# Minibinder variants against a gammaproteobacterial lipoprotein

The target is a lipoprotein from Gammaproteobacteria, possibly a single domain of it.

Target sequence: MKDIHRYLLASTLIFSALACNAQEQHYLAIQHTDTVYANQGVCAYHFSLDSGGADEFGHLYITLQFNDKKGKTLAESTLEVEPFGGSSATRYGGGFTEVDCEQVEQAKSIAIIQATEVFAHNQVTRLPISTFTPEFHQPLKITVGGR

Starting minibinder, 94 residues: MARRHFTRRELRRILGFVLFQIRFRIRHGINLDGVIANYMFKRGSIFYYIDVVIRRRGDDYIVNFLIRRYDADSDTLISVRVTEVLPADGRRRQ

The predicted pose of the binder on its target:
Amino acid sequence: MKDIHRYLLASTLIFSALACNAQEQHYLAIQHTDTVYANQGVCAYHFSLDSGGADEFGHLYITLQFNDKKGKTLAESTLEVEPFGGSSATRYGGGFTEVDCEQVEQAKSIAIIQATEVFAHNQVTRLPISTFTPEFHQPLKITVGGR
Amino acid sequence: MARRHFTRRELRRILGFVLFQIRFRIRHGINLDGVIANYMFKRGSIFYYIDVVIRRRGDDYIVNFLIRRYDADSDTLISVRVTEVLPADGRRRQ
Repeated sequence: MKDIHRYLLASTLIFSALACNAQEQHYLAIQHTDTVYANQGVCAYHFSLDSGGADEFGHLYITLQFNDKKGKTLAESTLEVEPFGGSSATRYGGGFTEVDCEQVEQAKSIAIIQATEVFAHNQVTRLPISTFTPEFHQPLKITVGGR
Repeated sequence: MARRHFTRRELRRILGFVLFQIRFRIRHGINLDGVIANYMFKRGSIFYYIDVVIRRRGDDYIVNFLIRRYDADSDTLISVRVTEVLPADGRRRQ
């Protein structure tokens, strides 16, 4: 360990940054932005994700459940989101998931129940679902962990 | 009852969802040559119908759109054709 004095100065700056950074590391806004109806009864549900700019995300695999008003799961699907974040230019991510339109016709909410993150060299990490923050202005309500 | 052209913002938003799906499939190595697809969006009384024909030409996909906007309240229809050229190797440019 060289340059112990620089370590102490970095510790002071890190202390201030750690206090702020600890709250921001768990932020990933998500919004259901639209539904595209395709022939053959396929519905593509589109989502926008906002990292805030600073956080960098690998390849995300987000498990979604489409639920009716009673909380019954009508369908389960995976939302794949390609890497994003780490700069203002890459702040926003996006993805879509495809389901049978008839199967989810009665859906009232979409629940995030699980997420994994894949980095280069196939390094897979579980992303806590508490990382996700649903947005107010979504066409279909998103919940975290609920049914 | 005026027949209006599509606004630039409206057109970009509607096509954006379909183009996102097409680019995603290209990046995943799906062969889109010869694809014919139909999409619909509903916005209150407004229905958007998007017909898509994709053909491969060399290193590119030529994506032809026919976009129709039907206003059920006024029983009016307008349409436009749009062509997009997308690199078939998506992984290098997308």

The site lies mostly on β-strands. Target Val36, His46 and Phe96 offer packing surface, alongside acidic Asp34, Glu80, Glu82 and Glu98. The binder meets them with its first helix and first strand.

All structures and binding outcomes here are computed predictions, and none comes from an assay. Mutations are in the binder, and each variant is compared with the baseline, the best design so far.

## 1. Y39F

Binder Tyr39, in the first strand, rests against target Val36 and Ala38. In predicted binding, Y39F makes the binder far inferior to the baseline. No reliable pose emerges. The hydroxyl appears to matter, though the contacts do not explain why.

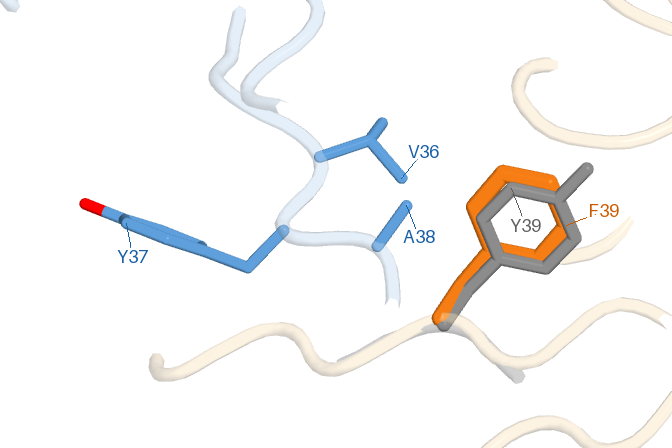
Y39F overlaid on the baseline pose, with the old side chain gray, the new one orange and target Val36, Tyr37 and Ala38 blue. Here and below, any dashes link polar atoms that lie close in one sampled model; a bond that most other predictions lack is treated as absent in the text.

## 2. R25K and N38F

Binder Arg25, on the helix, forms a salt bridge with target Glu98, while strand residue Asn38 pairs backbones with target Asn39. Against the baseline, this variant is at a large predicted disadvantage. Its placement is uncertain, and neither mutation can be blamed separately.

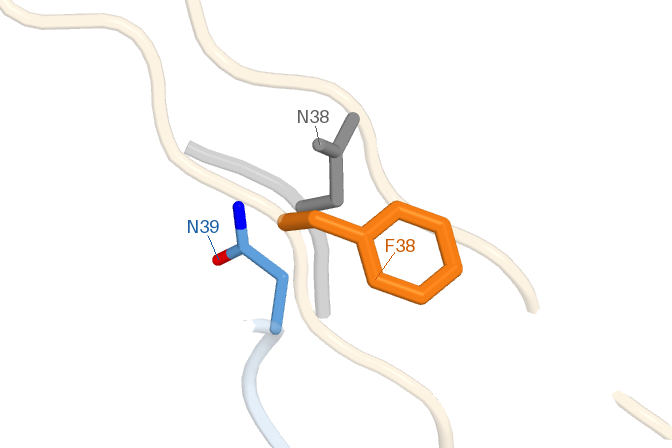
N38F overlaid on the baseline pose, beside target Asn39.

## 3. Q21Y

Binder Gln21, on the helix, hydrogen-bonds to target His46 and lies against it and Phe96. The modelled interaction loses much of the baseline's strength, with no dependable binding mode. A rigid ring may be too bulky here.

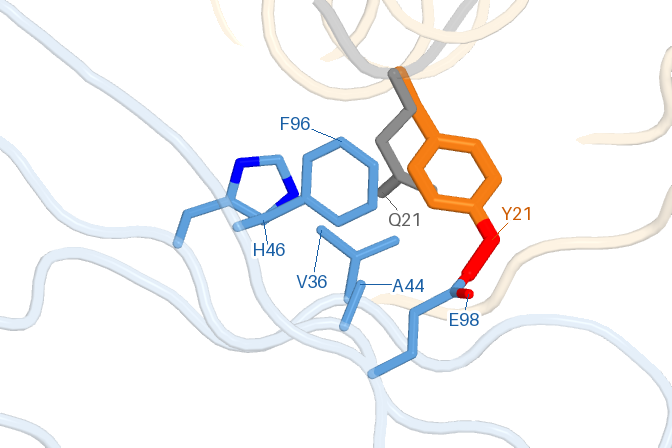
Q21Y among target Val36, Ala44, His46, Phe96 and Glu98.

## 4. F24I and R27L

On the binder helix, Phe24 contacts target Glu80 and Phe96, and Arg27 pairs with target loop residue Glu82. This binder is a much weaker predicted hit than the baseline and cannot be placed reliably. Losing the ring, the charge or both could be responsible.

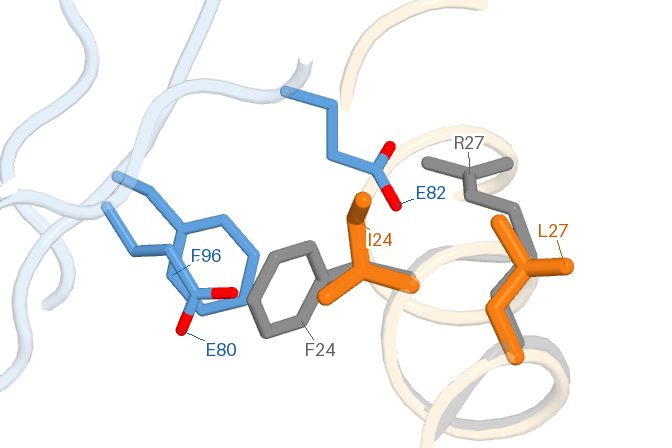
F24I and R27L overlaid on the baseline pose, near target Glu80, Glu82 and Phe96.

## 5. F24K

Lysine replaces the binder ring that lies against target Glu80 and Phe96. Computed affinity falls sharply relative to the baseline, and the pose is unresolved. A positive charge near Glu80 apparently cannot substitute for aromatic packing.

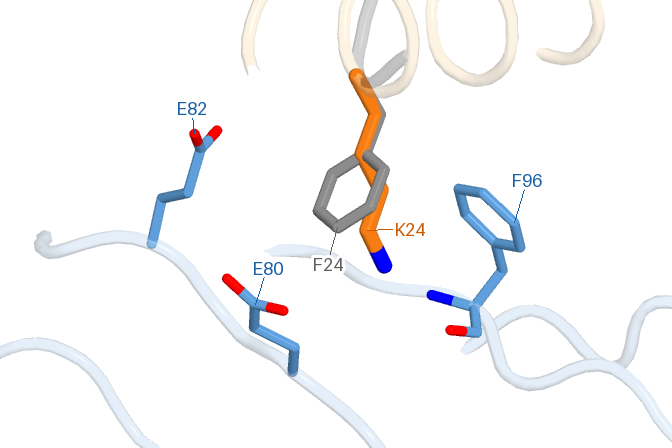
F24K overlaid on the baseline pose, near target Glu80, Glu82 and Phe96.

## 6. F20N and Q21F

Binder Phe20, on the helix, covers target His46, Gly94, Gly95 and Phe96, while its neighbour Gln21 hydrogen-bonds to that histidine. The pair is predicted to leave binding far inferior to the baseline. No trustworthy complex results. Lost nonpolar surface at 20 and crowding at 21 are both plausible causes.

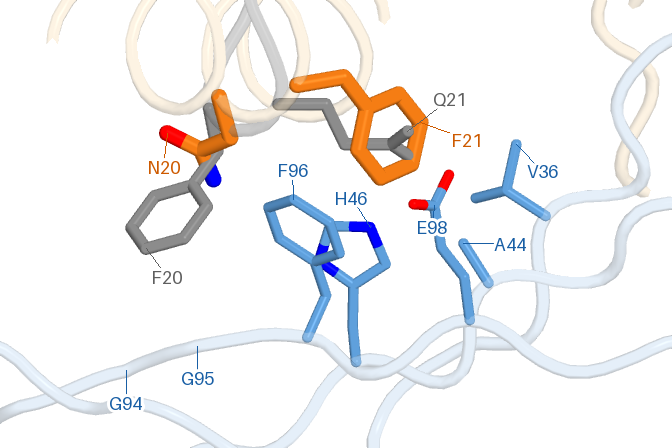
F20N and Q21F with target residues including His46, Gly94, Gly95 and Phe96.

## 7. R27E

This mutation reverses the charge of binder Arg27, the salt-bridge partner of target Glu82. The predicted advantage goes heavily to the baseline. The variant has no well-defined pose, plausibly because attraction to an acidic patch becomes repulsion.

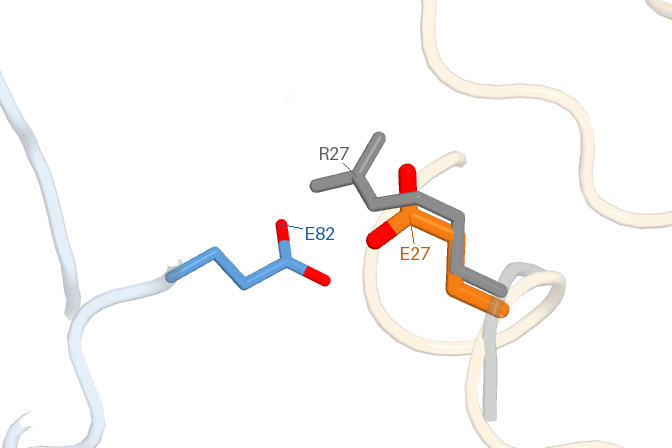
R27E overlaid on the baseline pose, beside target Glu82.

## 8. R27A and F41Y

Binder Arg27 pairs with target Glu82, and binder Phe41, on the strand, touches target Asp34 and Val36. The computed interaction weakens greatly against the baseline, and its geometry is uncertain. Removing the salt bridge may contribute, but the added hydroxyl could too.

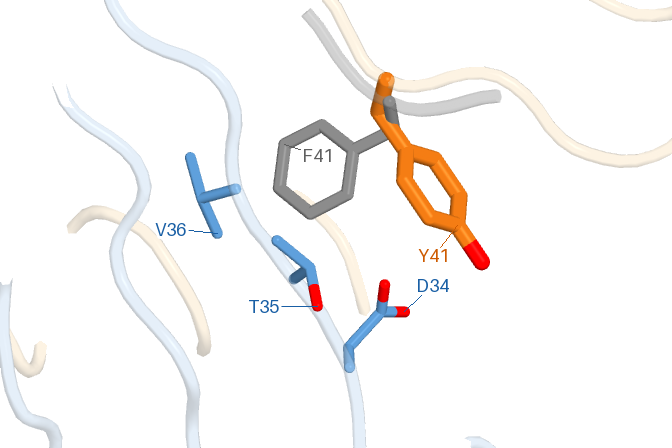
F41Y overlaid on the baseline pose, near target Asp34, Thr35 and Val36.

## 9. F20M

Methionine replaces binder Phe20 over target His46, Gly94, Gly95 and Phe96. This binder is a stronger predicted hit than the baseline. Met20 touches the same residues, so its flexible, nonpolar chain may simply fit the glycine surface better. F20M is carried forward.

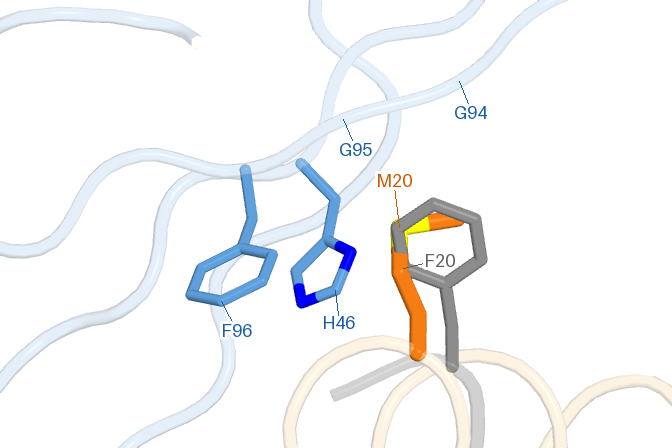
F20M against target His46, Gly94, Gly95 and Phe96.

## 10. Q21M and R25K

Binder Gln21 contacts target His46 and Phe96, and binder Arg25 pairs with target Glu98. Expected affinity roughly matches the baseline, which stays. Met21 gives up the His46 hydrogen bond but adds packing against target Val36, and Lys25 keeps the salt bridge. Binder Met20 loses touch with target His46. Gains and losses may cancel.

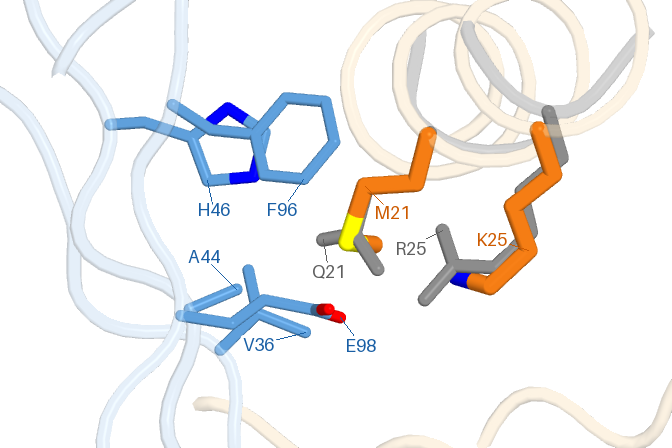
Q21M and R25K near target Val36, Ala44, His46, Phe96 and Glu98.

## 11. F41T

In the current baseline, binder Phe41 leans on target Val36. In predicted binding, F41T makes the binder superior to the baseline. Thr41 keeps that contact and hydrogen-bonds to the backbone of target Thr35, although binder Asn38 loses a hydrogen bond to target Asn39. A small polar side chain seems to suit this accessible backbone. F41T is carried forward.

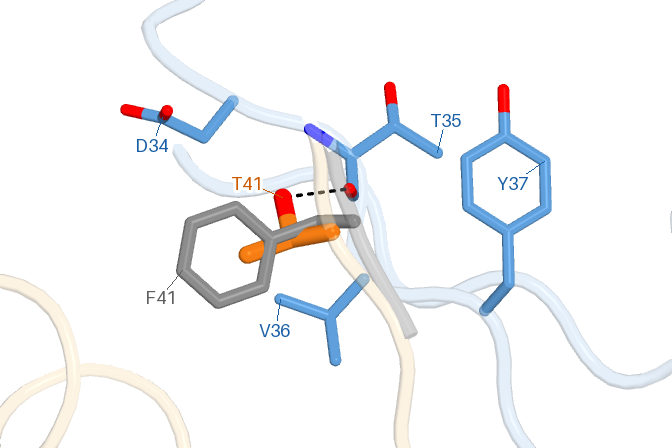
F41T beside target Asp34, Thr35, Val36 and Tyr37.

## 12. F24L

Leucine takes the place of binder Phe24 against target Glu80 and Phe96. The baseline holds a large computed advantage, and the variant finds no convincing pose. Hydrophobicity alone seems insufficient, suggesting that the flat ring matters.

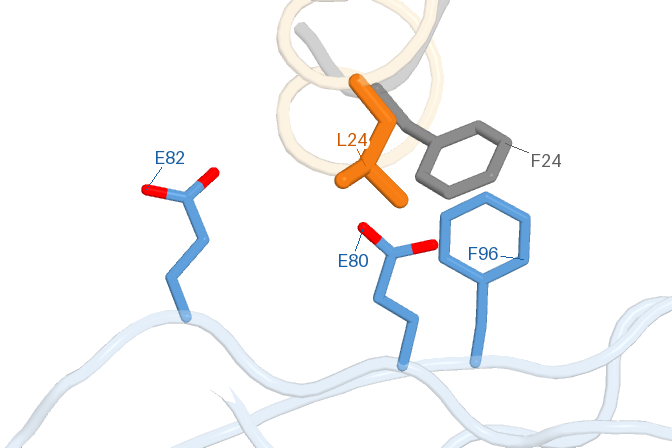
F24L overlaid on the baseline pose, near target Glu80, Glu82 and Phe96.

## 13. T41Y and Y49D

Binder Thr41 engages target Thr35 and Val36, while binder Tyr49, in the second strand, makes no lasting target contact. The modelled interaction is far weaker than the baseline's. Tyr41 trades its position's earlier contacts for packing and a hydrogen bond with target Asp34, and binder Met40 stops packing against target Tyr37. Asp49 also lacks a stable target contact but might destabilize the binder's sheet, so the cause is ambiguous.

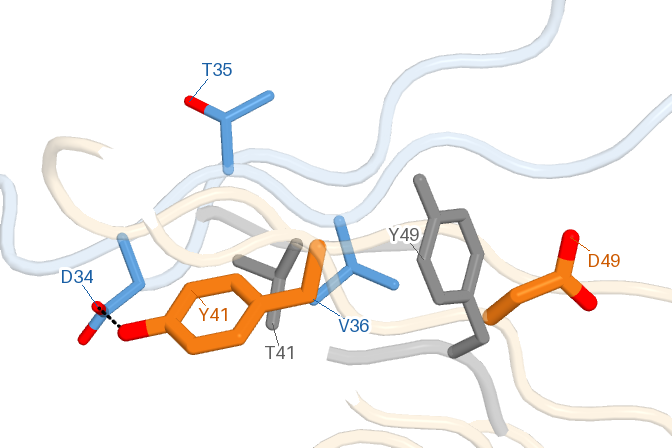
T41Y and Y49D, with target Asp34, Thr35 and Val36.

## 14. F17L and Q21M

Binder Phe17, on the helix, touches target Asp34, Val36 and His46, and binder Gln21 meets target His46 and Phe96. The variant is a stronger predicted hit than the baseline. Leu17 keeps the same partners, while Met21 exchanges the His46 hydrogen bond for packing that extends to target Val36 and Ala44. Binder Asn38 loses its backbone pairing with target Asn39. Broader nonpolar contact may explain the gain, but neither mutation is isolated. Both are carried forward.

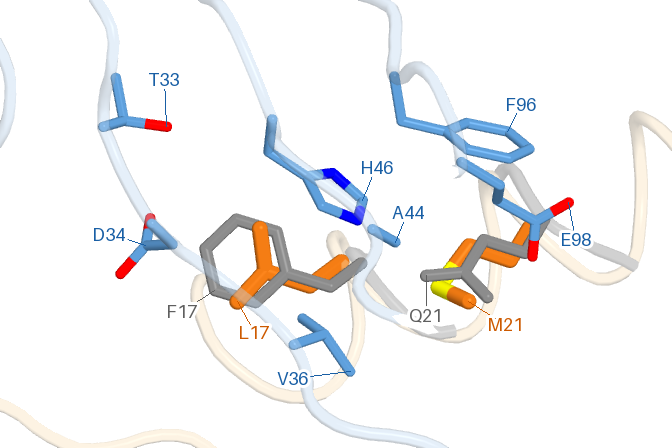
F17L and Q21M with target residues including Asp34, Val36, Ala44, His46 and Phe96.

## 15. F24Y and Y49F

Binder Phe24 contacts target Glu80 and Phe96, whereas binder Tyr49 has no consistent target partner. Predicted affinity is about level with the baseline, which stays. Tyr24 retains only the Phe96 contact, and Phe49 remains unengaged. Keeping a ring at 24 probably preserves the essential packing.

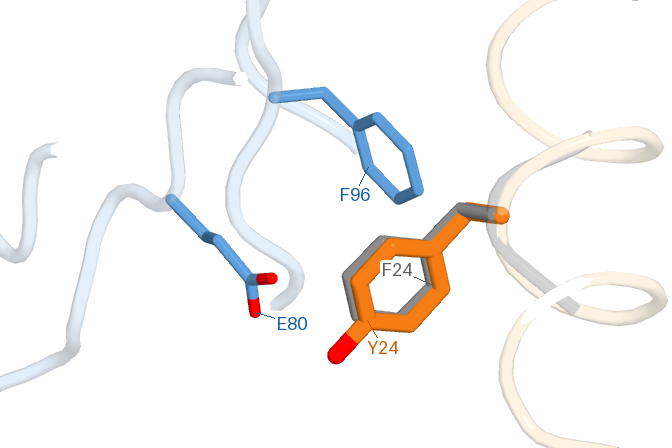
F24Y beside target Glu80 and Phe96.

## 16. A37F

Binder Ala37, in the first strand, only grazes target Asn39. A37F leaves predicted binding on par with the baseline and is not kept. The ring likewise just brushes Asn39, apparently adding little. Binder Met21 loses contact with target Ala44, and binder His28 loses its hydrogen bond to target Glu80, without evident cost.

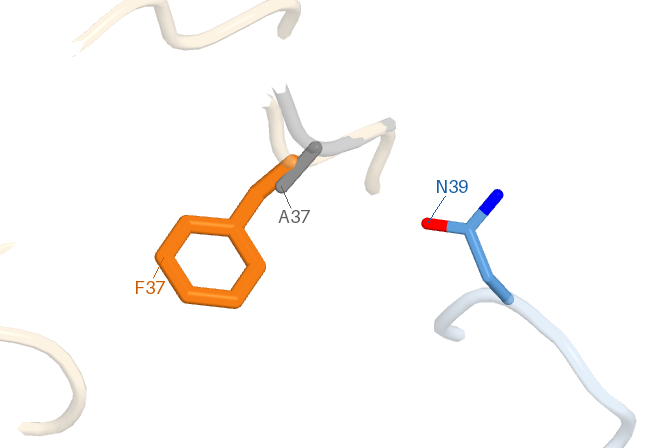
A37F near target Asn39.

## 17. T41N

Binder Thr41 hydrogen-bonds to the target Thr35 backbone and touches target Val36. The computed comparison is roughly a tie, so the baseline stays. Asn41 keeps the backbone bond and swaps Val36 packing for a hydrogen bond to target Asp34, while binder His28 loses its bond to target Glu80. Reaching Thr35 may be what makes both small polar residues suitable.

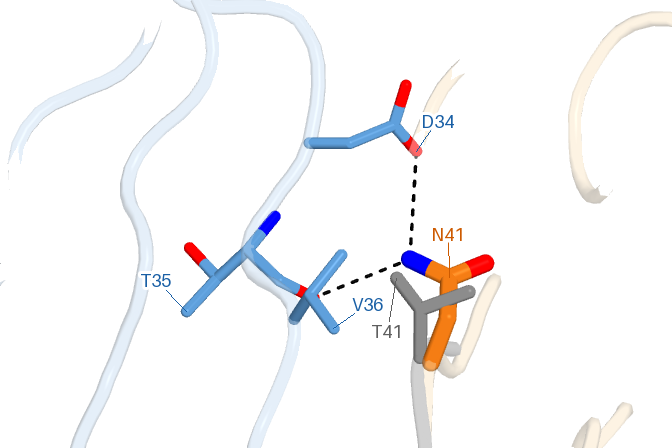
T41N beside target Asp34, Thr35 and Val36.

## The best design and what the target wants

The best design is variant 14, carrying F17L, F20M, Q21M and F41T. It is predicted to bind far better than the start, with a confidently modelled interface.

Final sequence: MARRHFTRRELRRILGLVLMMIRFRIRHGINLDGVIANYMTKRGSIFYYIDVVIRRRGDDYIVNFLIRRYDADSDTLISVRVTEVLPADGRRRQ

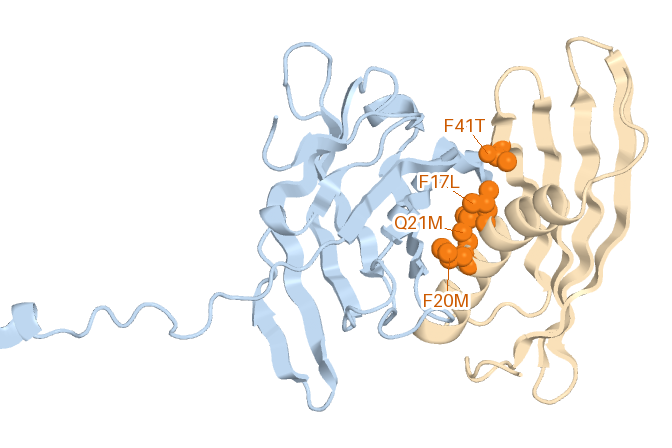
The final complex, with the target pale blue, the binder pale orange and side chains that differ from the start as orange spheres.

On the binder helix, the predictions favor nonaromatic hydrophobic side chains at 17, 20 and 21. Leu17 and Met21 together cover target Val36 and His46, and Met20 lies over target Gly94, Gly95 and Phe96. Binder position 24 instead favors an aromatic ring against target Phe96.

Around this core, the favored design answers the target's acids. Binder Arg13 and Arg43 pair with target Asp34, Arg25 with target Glu98, and Arg27 with target Glu80 and Glu82. Along the binder strand, the models favor Tyr39 with its hydroxyl, backbone pairing between Met40 and target Tyr37, and threonine or asparagine at 41 to reach the target Thr35 backbone.

The predictions disfavor phenylalanine at binder position 39, tyrosine at 21, leucine or lysine at 24, and glutamate at 27. Binder Asn20, Phe38, Tyr41 and Asp49 also warrant caution, though each appears only alongside another mutation.